# Reading a Binder Against a RxLR Effector-Like Protein

Our target is secreted RxLR effector protein 161-like, from the conifer *Cryptomeria japonica*. The surface to be covered has a helical patch running from L39 to S44, with M49 and C53 beyond it. Beside it lie two stretches of strand, F83 to Y87 and R123 to S129. Q153, W156 and M164 add more helical surface, and the loop residues D82, S88 and R89 bring charge and polarity. Much of this is greasy or aromatic, but not all of it. What should a partner place where?

The binder is a 63-residue minibinder. At each step, one or more swaps are made in the parent, meaning the best design so far. Every structure and every change in binding described here is a computer model's prediction; none has been observed in an experiment.

Target sequence: MTDCKPVSTPMETGCKLTKSDDSPEVNQSEYRSMVGSLLYLTASRPDLMHAVCLVSRFQSAPKQSHLIAIKRIFKYIQGTLDFGLWYSRNNDFTLVGFTDADWAGCIDDRKSTSGAAFFLGDRLVAWHSKKQECVTLSTAESEYIAATTCCTQLIWMSHQLADMGITVDKPISIFCDNTSAISLSKNPVMHSRTKHVAIKLLFLREQVLANEFQVLYVPSQAQVADIFTKALSKEVFERLRDRLGVFSQSALVST

Starting binder: MFVLLLVRFDDDPNDRRAKIYSKDGDNVDVDVDDDDSFLVFLDGILYNVIYSDDGNVFIRVVR

Predicted complex (target, then binder):
């Protein structure tokens, strides 16, 4: 790499990684070692999470194109070596989740990618990026499934907070940018689906009807979970990274 | 990934400890009086925890 230009995002928009790629195979053990190192970094670098999860899907038979994608992640890290999570000092213990799905985004099997960001006040305390287990038939269905996963995570977190003596106000808010998925959380209409999908639809609906959770609209430009479901342009990526609370250590000290 | 950093700031100015929690319920007390930064090992991950002058917290994974 004789061009020393820093990359501004960990994954290029329009990147099309597939298992059926015809580029040469690379050493599996070395590839897996790099993925392991990147996964370790995601514990304080949620901005890497989607890119690392994407390249981790190719650990069984990695190709040169997959290795190039990993090298981009490392190049992004080189420009952000002192970045980490910033937490403001305050007593706001409002628990919320942001959830999104990239419908049918996996080229190999058309499964969706779920993303979620969990905040305690303005502090990001949990996040994930994960391929959904089943193919879904619409964007609304894939986002509703992601919201169900978000709900189960929030239940677990509320129990952890209660053990610390912190009571979370009900209903707990889940933010979603898909109005059809929000309607599904309130409407008792059952669709004919696999048993696993039907169970998830009923679970979240029951939580909403019981006033334990509410699913609220958020405009797309404010959907923080997008950083966990898809590659983003520089401007969008940097805006959402700021919303996660990921900053240079030196920038916070200077301010 | 799940990192729950709950920093409790006591009303007592002589007891400025913080607690760091994991998904498994483990916690570590951090004394903020003596240093600007601490190393914390939690759930197999080594963190560098840095306090600003106004009590905000910066967290970064260390190798």
């Amino acid at each position: 790499m004789t061009d020393c230009k820093p990359v501004s995002t960990p994954m290029e928009t329009g990147c099309k990684l597939t298992k059926s790629d015809d580029s040469p195979e690379v050493n599996q053990s070395e590839y897996r070692s790099m993925v392991g190192s990147l996964l370790y970094l995601t514990a304080s670098r949620p901005d890497l999470m989607h890119a690392v999860c994407l390249v981790s899907r190719f650990q069984s038979a990695p190709k040169q194109s997959h290795l190039i994608a990993i090298k981009r992640i490392f190049k992004y890290i080189q420009g952000t070596l002192d970045f980490g999570l910033w937490y403001s000092r305050n007593n706001d213990f409002t628990l919320v989740g942001f959830t999104d799905a990239d419908w049918a985004g996996c080229i190999d099997d058309r499964k969706s990618t779920s993303g979620a960001a969990f905040f305690l006040g303005d502090r990001l305390v949990a996040w994930h990026s994960k391929k959904q287990e089943c193919v879904t038939l619409s964007t609304a269905e894939s986002e509703y499934i992601a919201a169900t996963t978000c709900c189960t995570q929030l239940i677990w977190m509320s129990h952890q907070l209660a053990d610390m003596g912190i009571t979370v106000d009900k209903p707990i808010s889940i933010f979603c940018d898909n109005t059809s998925a929000i309607s599904l959380s309130k409407n008792p209409v059952m669709h004919s689906r696999t048993k696993h999908v039907a169970i998830k639809l009923l679970f979240l609906r029951e939580q909403v009807l019981a006033n334990e959770f509410q699913v609220l609209y958020v405009p797309s430009q404010a959907q923080v979970a997008d950083i966990f479901t898809k590659a983003l342009s520089k401007e969008v990526f940097e805006r959402l990274r700021d919303r996660l609370g990921v900053f240079s250590q030196s920038a916070l000290v200077s301010t | 990934m799940f990192v729950l950093l709950l920093v409790r700031f006591d009303d007592d100015p002589n007891d400025r400890r913080a607690k760091i929690y994991s998904k498994d319920g483990d916690n570590v007390d951090v004394d903020v009086d003596d240093d600007d930064s601490f190393l914390v090992f939690l759930d197999g991950i080594l963190y560098n925890v840095i306090y600003s002058d106004d009590g905000n917290v910066f967290i970064r994974v260390v190798r």

## 1. M1→E, I50→V, F58→L, I59→V

The starting design is our first parent. Is the variant carrying M1→E, I50→V, F58→L and I59→V a stronger binder? No, it is predicted to bind about as well, so the parent stays.

M1 is in the leading loop, I50 in strand 5, and F58 and I59 in strand 6. What do they touch? We can't say: the model places neither version reliably on the target. Three of the swaps merely exchange one nonpolar side chain for another, which may be why little changes.

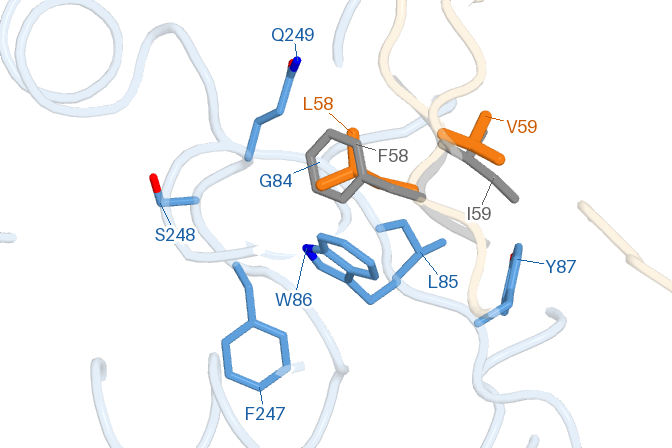
Close-up of F58→L and I59→V, with the old side chains gray, the new ones orange and the target's residues, including L85, W86 and Y87, blue. The close-ups each come from a single predicted structure, whose polar contacts are dashed; only those that persist from model to model count as bonds in the text.

## 2. F58→L

Now take one of those swaps alone, in strand 6. Is the F58→L variant worse at binding than the parent? No, the two are predicted to be comparable, and the parent is kept.

Leucine gives up the aromatic ring but stays nonpolar. With no dependable placement before or after, the contacts can't tell us what the ring is worth. Keep that question open.

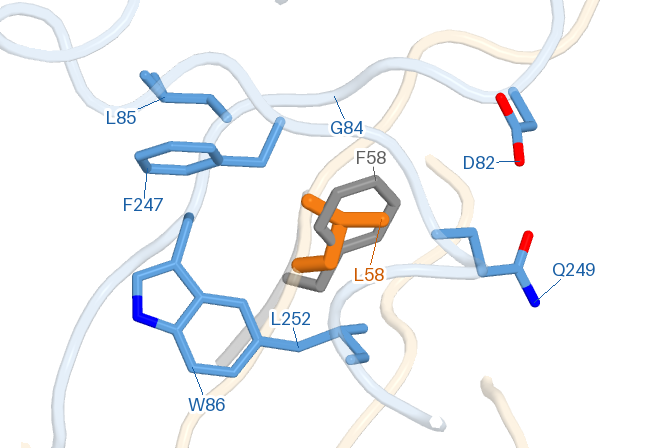
Close-up of F58→L near the target's L85, W86, Q249 and L252.

## 3. L46→H, I50→V, V57→N, F58→L

Suppose someone swapped in L46→H and I50→V in strand 5, along with V57→N and F58→L in strand 6. Would that be an upgrade for binding? No, the prediction is a downgrade, and the parent stands.

Again, neither version is placed with confidence. But which swaps are new? I50→V and F58→L have already appeared in a variant that held level. L46→H and V57→N are the newcomers, and both put a polar side chain where a nonpolar one was. Suspicion falls there, though nothing separates the two.

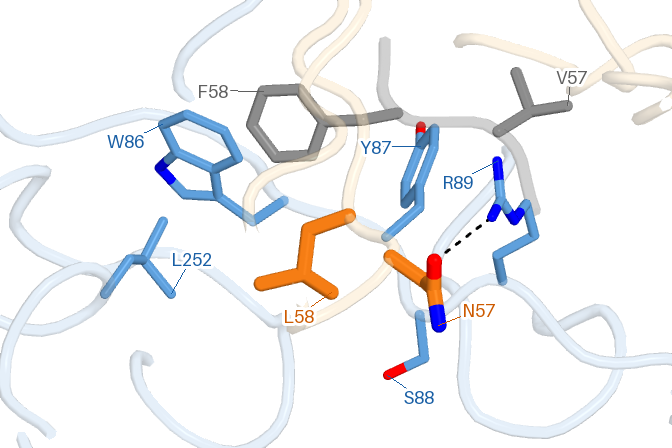
Close-up of F58→L and V57→N, with the old binder laid onto the new pose, near the target's W86, Y87, S88 and R89.

## 4. V3→R

Is the V3→R variant, changed at a single position in strand 1, a stronger binder? Yes, it is predicted to be stronger, and it becomes the new parent.

Before the swap, V3 has no trustworthy position. Afterward, R3's side chain hydrogen-bonds to T42 and to the backbone of L39, and it lies against A43 and W127. The two backbones also bond at W127. Why might arginine suit this spot? Its side chain is long and can hydrogen-bond, which valine's cannot, so it can probably serve the polar groups here while still covering nonpolar surface.

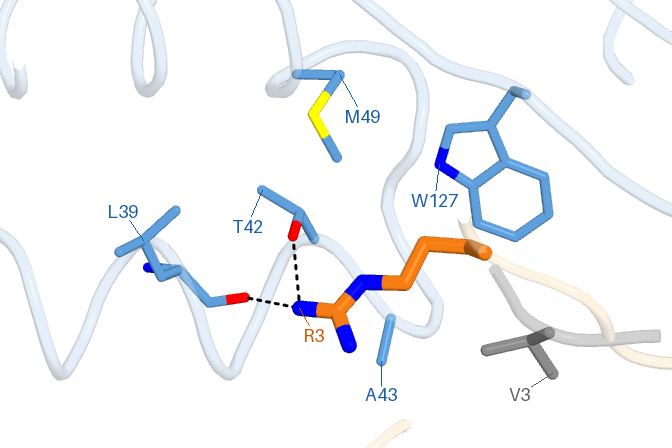
Close-up of V3→R, with the old binder laid onto the new pose, near the target's L39, T42, A43 and W127.

## 5. R63→I

Go to the other end of the chain, the final loop residue. Is the R63→I variant worse at binding than the parent? No, they are predicted to be comparable, and the swap is not carried forward.

R63 rests on the target's Y40; I63 rests on its neighbor L41 instead. One modest contact replaces another, which fits the level result. The positive charge seems to earn little here.

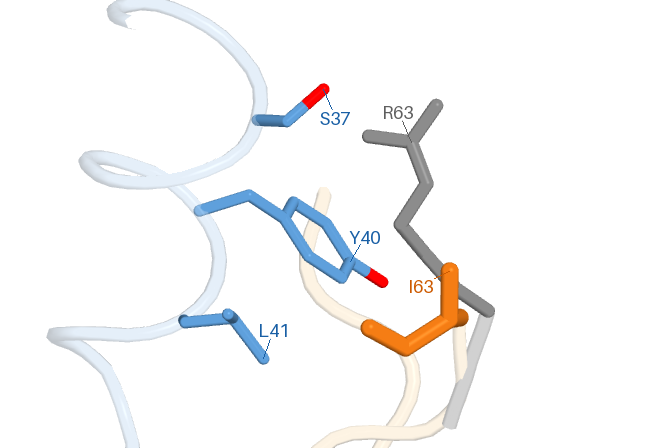
Close-up of R63→I near the target's S37, Y40 and L41.

## 6. F2→M

Suppose someone swapped in F2→M, in the leading loop. Would that be an upgrade for binding? No, it is predicted to be a wash, so phenylalanine remains.

F2 covers A126, Q153 and W156. M2 keeps A126 and Q153, loses W156 and picks up H128. Elsewhere, M1 lets go of M49 and F58 lets go of S248. Both side chains are large and nonpolar, which probably explains why they are nearly interchangeable.

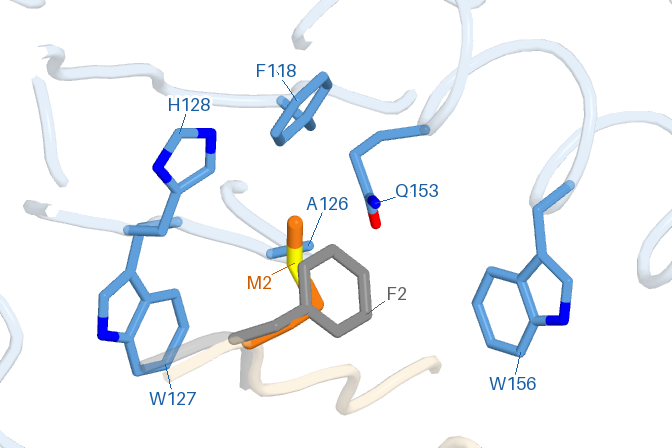
Close-up of F2→M near the target's A126, H128, Q153 and W156.

## 7. Y21→P

Is the Y21→P variant, altered in strand 2, a stronger binder? No, it is predicted to be weaker, and the parent is retained.

Y21 lies against the target's M164. With proline there, the model no longer places the residue with confidence. Proline has no backbone N–H to offer a neighboring strand, so it may well disturb the binder's own fold as well as removing the aromatic ring.

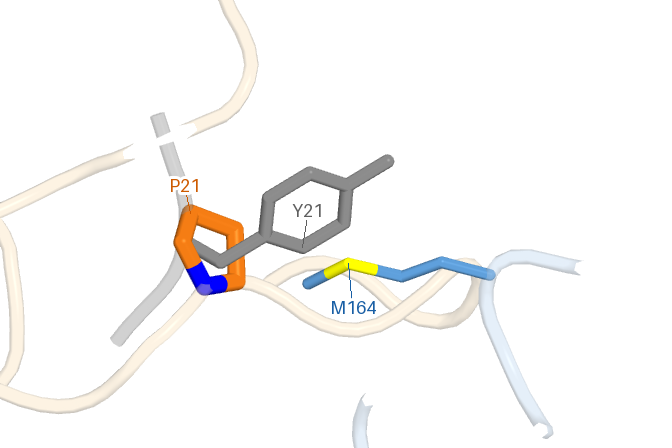
Close-up of Y21→P near the target's M164.

## 8. V61→I

Is the V61→I variant, one carbon larger in strand 6, worse at binding than the parent? No, they are predicted to be comparable, and valine is kept.

V61 sits against Y40, A43 and S44, and its backbone hydrogen-bonds to S44. I61 keeps all of that and adds L41, while F58 gains L85. Shouldn't more contact mean tighter binding? Not here: the extra touches bring no predicted gain, and the contacts don't say why.

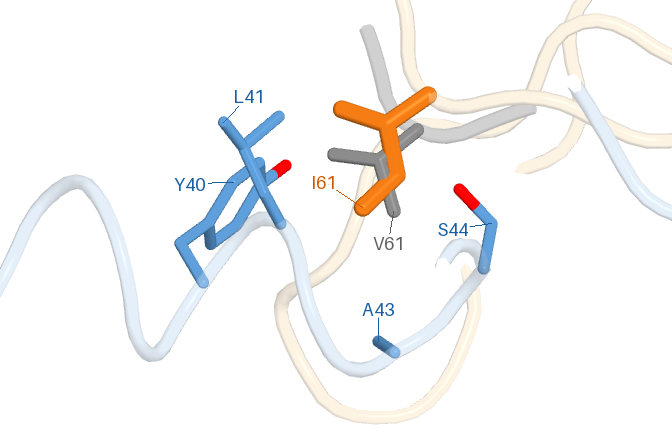
Close-up of V61→I near the target's Y40, L41, A43 and S44.

## 9. R3→Y, I45→V, I50→K, F58→R

Suppose someone swapped in R3→Y in strand 1, I45→V and I50→K in strand 5, and F58→R in strand 6. Would that be an upgrade for binding? No, a downgrade is predicted, and none of the four is adopted.

In the parent, R3 makes its hydrogen bonds around L39 and T42, I45 covers Y40 and A43, and I50 meets Q249. F58 spans F83, G84, W86, S248, Q249 and L252. In the variant, no reliable placement survives. One likely factor is the positive charge that F58→R brings to a largely nonpolar patch, but the four swaps can't be untangled.

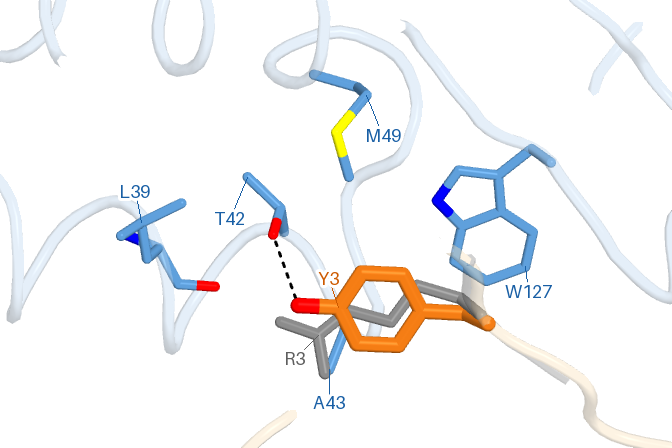
Close-up of R3→Y near the target's L39, T42, A43 and W127.

## 10. L4→M, R63→L

Is the variant with L4→M in strand 1 and R63→L in the last loop a stronger binder? Yes, much stronger by prediction, and both swaps enter the new parent.

L4 touches V125 and W156; M4 touches A126 and W156. At the far end, L63 meets L41 where R63 met Y40. Meanwhile F9 reaches Y87 and K23 reaches W156. Which swap matters more? R63→I alone left binding level, which hints at M4, whose flexible nonpolar chain may fit well beside W156. It is only a hint, since R63→L was never tried alone.

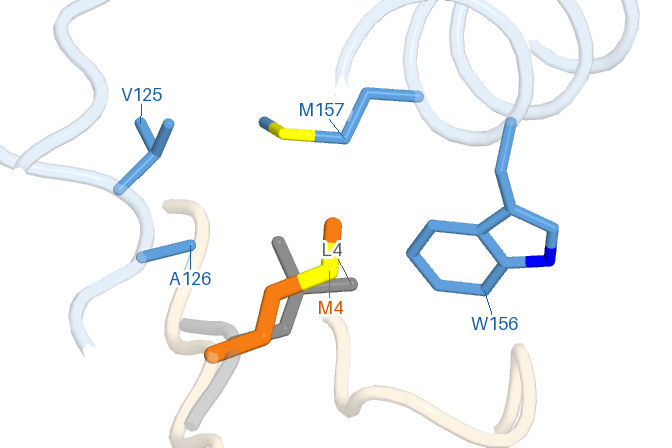
Close-up of L4→M near the target's V125, A126, W156 and M157.

## 11. R3→V, M4→F, R8→E, V57→L

Three of these swaps are in strand 1, and V57→L is in strand 6. Is the variant worse at binding than the parent? Yes, worse by prediction, and the parent holds.

V3 still touches A43 and W127 but loses every hydrogen bond R3 made. F4 keeps W156 and drops A126. R8's side chain bonds to the backbone of M164 and covers I166; E8 holds on to nothing steadily. L57 keeps its backbone pairing with Y87. The lost polar contacts at positions 3 and 8 are the plausible culprits, jointly.

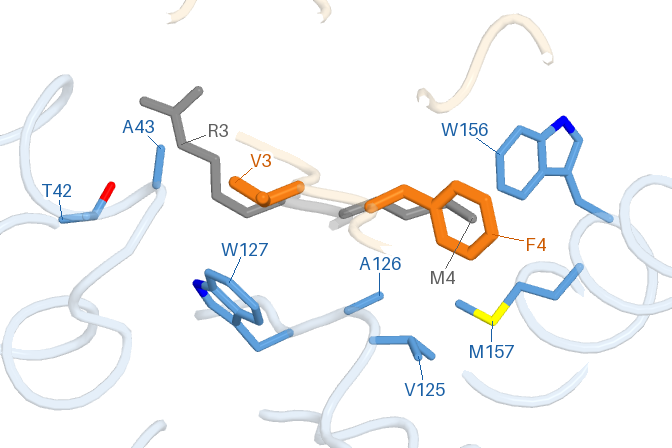
Close-up of R3→V and M4→F near the target's T42, A43, A126, W127 and W156.

## 12. M4→H, L5→N, I59→L, R60→Y

Suppose someone swapped in M4→H and L5→N in strand 1, with I59→L and R60→Y in strand 6. Would that be an upgrade for binding? No, a severe downgrade is predicted, and all four are dropped.

In the parent, M4 covers A126 and W156, while L5 pairs backbone to backbone with V125. I59 pairs likewise with L85 and touches Y87, and R60 meets D82 and hydrogen-bonds to Q249. The variant has no dependable placement for any of them. Polar side chains at 4 and 5 may suit this nonpolar region poorly, but the blame is shared.

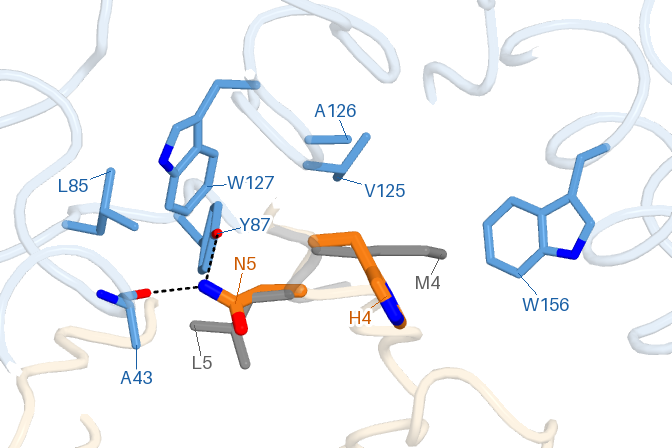
Close-up of L5→N and M4→H near the target's L85, Y87, V125, A126 and W156.

## 13. M1→E, F41→E, I45→V, L46→D

Is the variant with M1→E in the first loop, F41→E in strand 4, and I45→V and L46→D in strand 5 a stronger binder? Yes, stronger by prediction, and all four swaps join the parent.

The contacts hardly announce it. M1 gives up L39 and a backbone pairing with S129, and E1 only grazes its surroundings. Position 41 never holds the target steadily. V45 keeps Y40 and A43, and D46 keeps its backbone bond to Y40. F2 gains F118 and P13 gains R89, but D12 and N56 lose hydrogen bonds to R89. The gain remains largely unexplained.

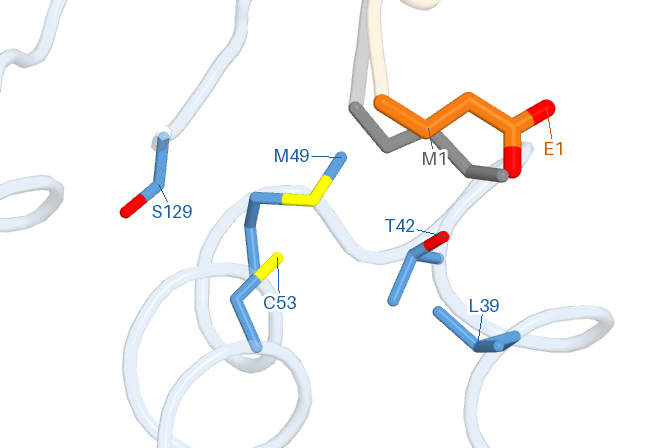
Close-up of M1→E near the target's L39, T42, M49, C53 and S129.

## 14. F9→D, R17→N, V57→T, F58→H

These fall in strand 1, strand 2 and, for the last two, strand 6. Is the variant worse at binding than the parent? Yes, far worse by prediction, and the parent survives.

F9 covers Y87, S88 and R89; D9 merely brushes R89. Position 17 touches nothing steadily either way, and T57 keeps the backbone pairing with Y87. H58 hydrogen-bonds to the backbones of G84 and F247 but loses F83 and W86. R3 also loses its bond to L39. Perhaps the new polar contacts don't repay the lost nonpolar cover at 9 and 58.

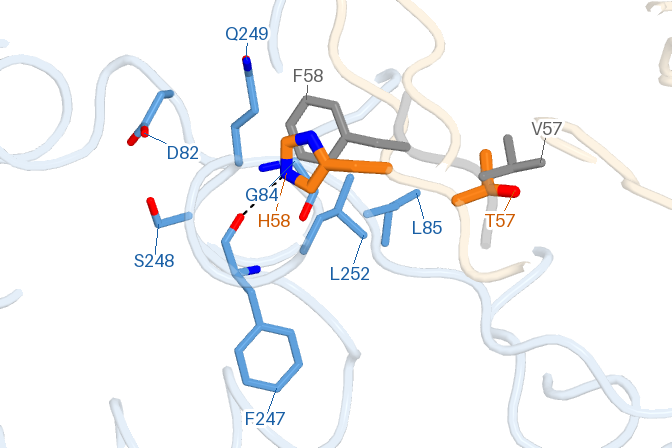
Close-up of F58→H and V57→T near the target's G84, L85, F247, Q249 and L252.

## 15. F58→Y, V61→L

Suppose someone swapped in F58→Y and V61→L, both in strand 6. Would that be an upgrade for binding? No, it is predicted to be a steep downgrade, and neither is kept.

Surprised? Y58 hydrogen-bonds to the backbones of D82, G84, F247 and Q249, and adds L85 and L252 while losing F83. L61 trades A43 for L41. Against that, I50 loses Q249, R60 loses F83 and P13 loses R89. The contact list doesn't account for so large a drop, and the two swaps can't be separated.

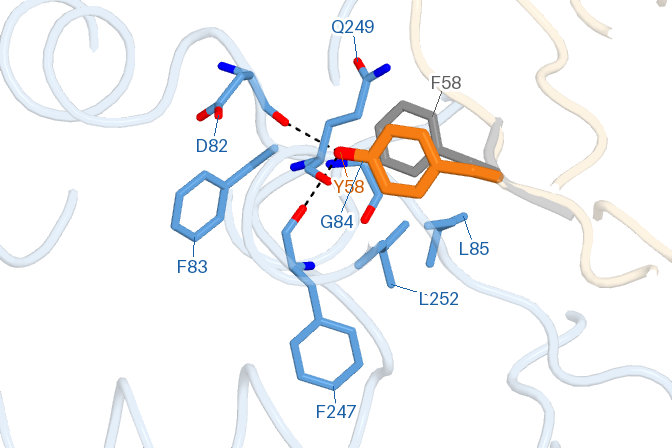
Close-up of F58→Y near the target's D82, F83, G84, F247 and Q249.

## 16. S52→L

Is the S52→L variant, changed only in strand 5, a stronger binder? No, it is predicted to be weaker, and serine stays.

S52 just grazes W86, whereas L52 settles against L252. Yet L6 loses V125, F9 loses Y87 and P13 loses R89, even as D12, D15 and N56 gain hydrogen bonds to R89. Perhaps the bulkier side chain shifts the binder slightly, costing more than its own contact returns.

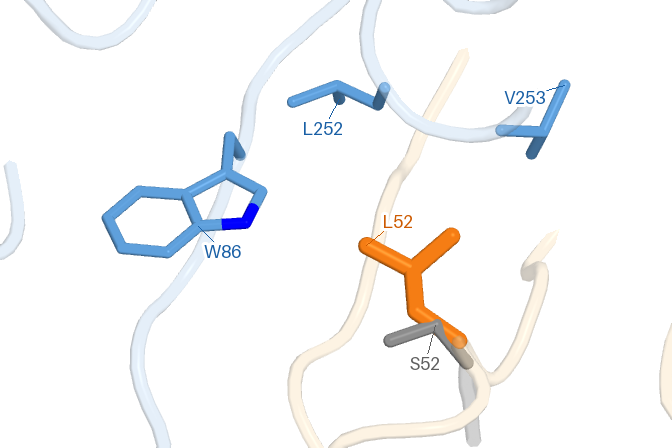
Close-up of S52→L near the target's W86, L252 and V253.

## The design left standing

The overall best is the parent from step 13, predicted to bind far better than the starting design. It carries V3→R, L4→M, R63→L, M1→E, F41→E, I45→V and L46→D.

Final binder: EFRMLLVRFDDDPNDRRAKIYSKDGDNVDVDVDDDDSFLVELDGVDYNVIYSDDGNVFIRVVL

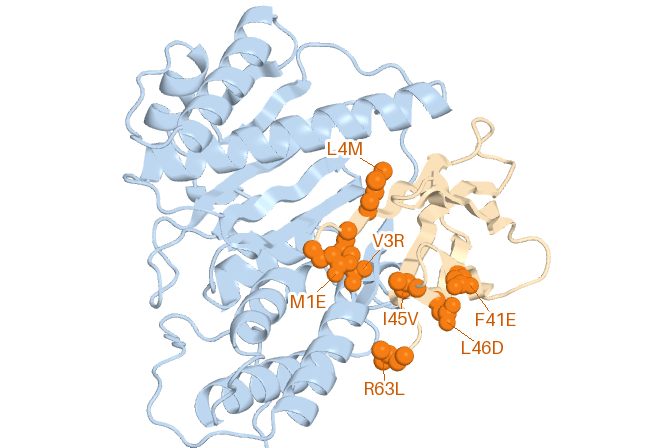
The whole final complex, with the target pale blue, the binder pale orange and the side chains that differ from the start shown as orange spheres.

## What this target wants from a binder

Where does the interface live? Mostly in strands 1 and 6. At position 3, the predictions favor arginine, whose side chain hydrogen-bonds around L39 and T42; this is the clearest single-swap gain. Position 4 favors a nonpolar chain beside A126 and W156, with methionine in the best design; phenylalanine and histidine appear only in losing combinations.

Position 58 favors phenylalanine against F83, G84 and W86. Arginine, histidine and tyrosine all sit in weaker variants, though never alone, and leucine's level result came before the pose was reliable. Positions 2 and 61 tolerate similar nonpolar side chains, and position 63 seems not to need its charge. Arginine at 8 and phenylalanine at 9 make useful contacts, but their replacements were tested only in groups.

What should be avoided? The predictions speak most plainly against proline at 21 and leucine at 52, each tested alone. More tentatively, they disfavor polar or charged side chains in the nonpolar patches. Acids at 1, 41 and 46 are acceptable as a set, where side chains do little against the target. And a longer contact list, as steps 8 and 15 show, is no promise of stronger predicted binding.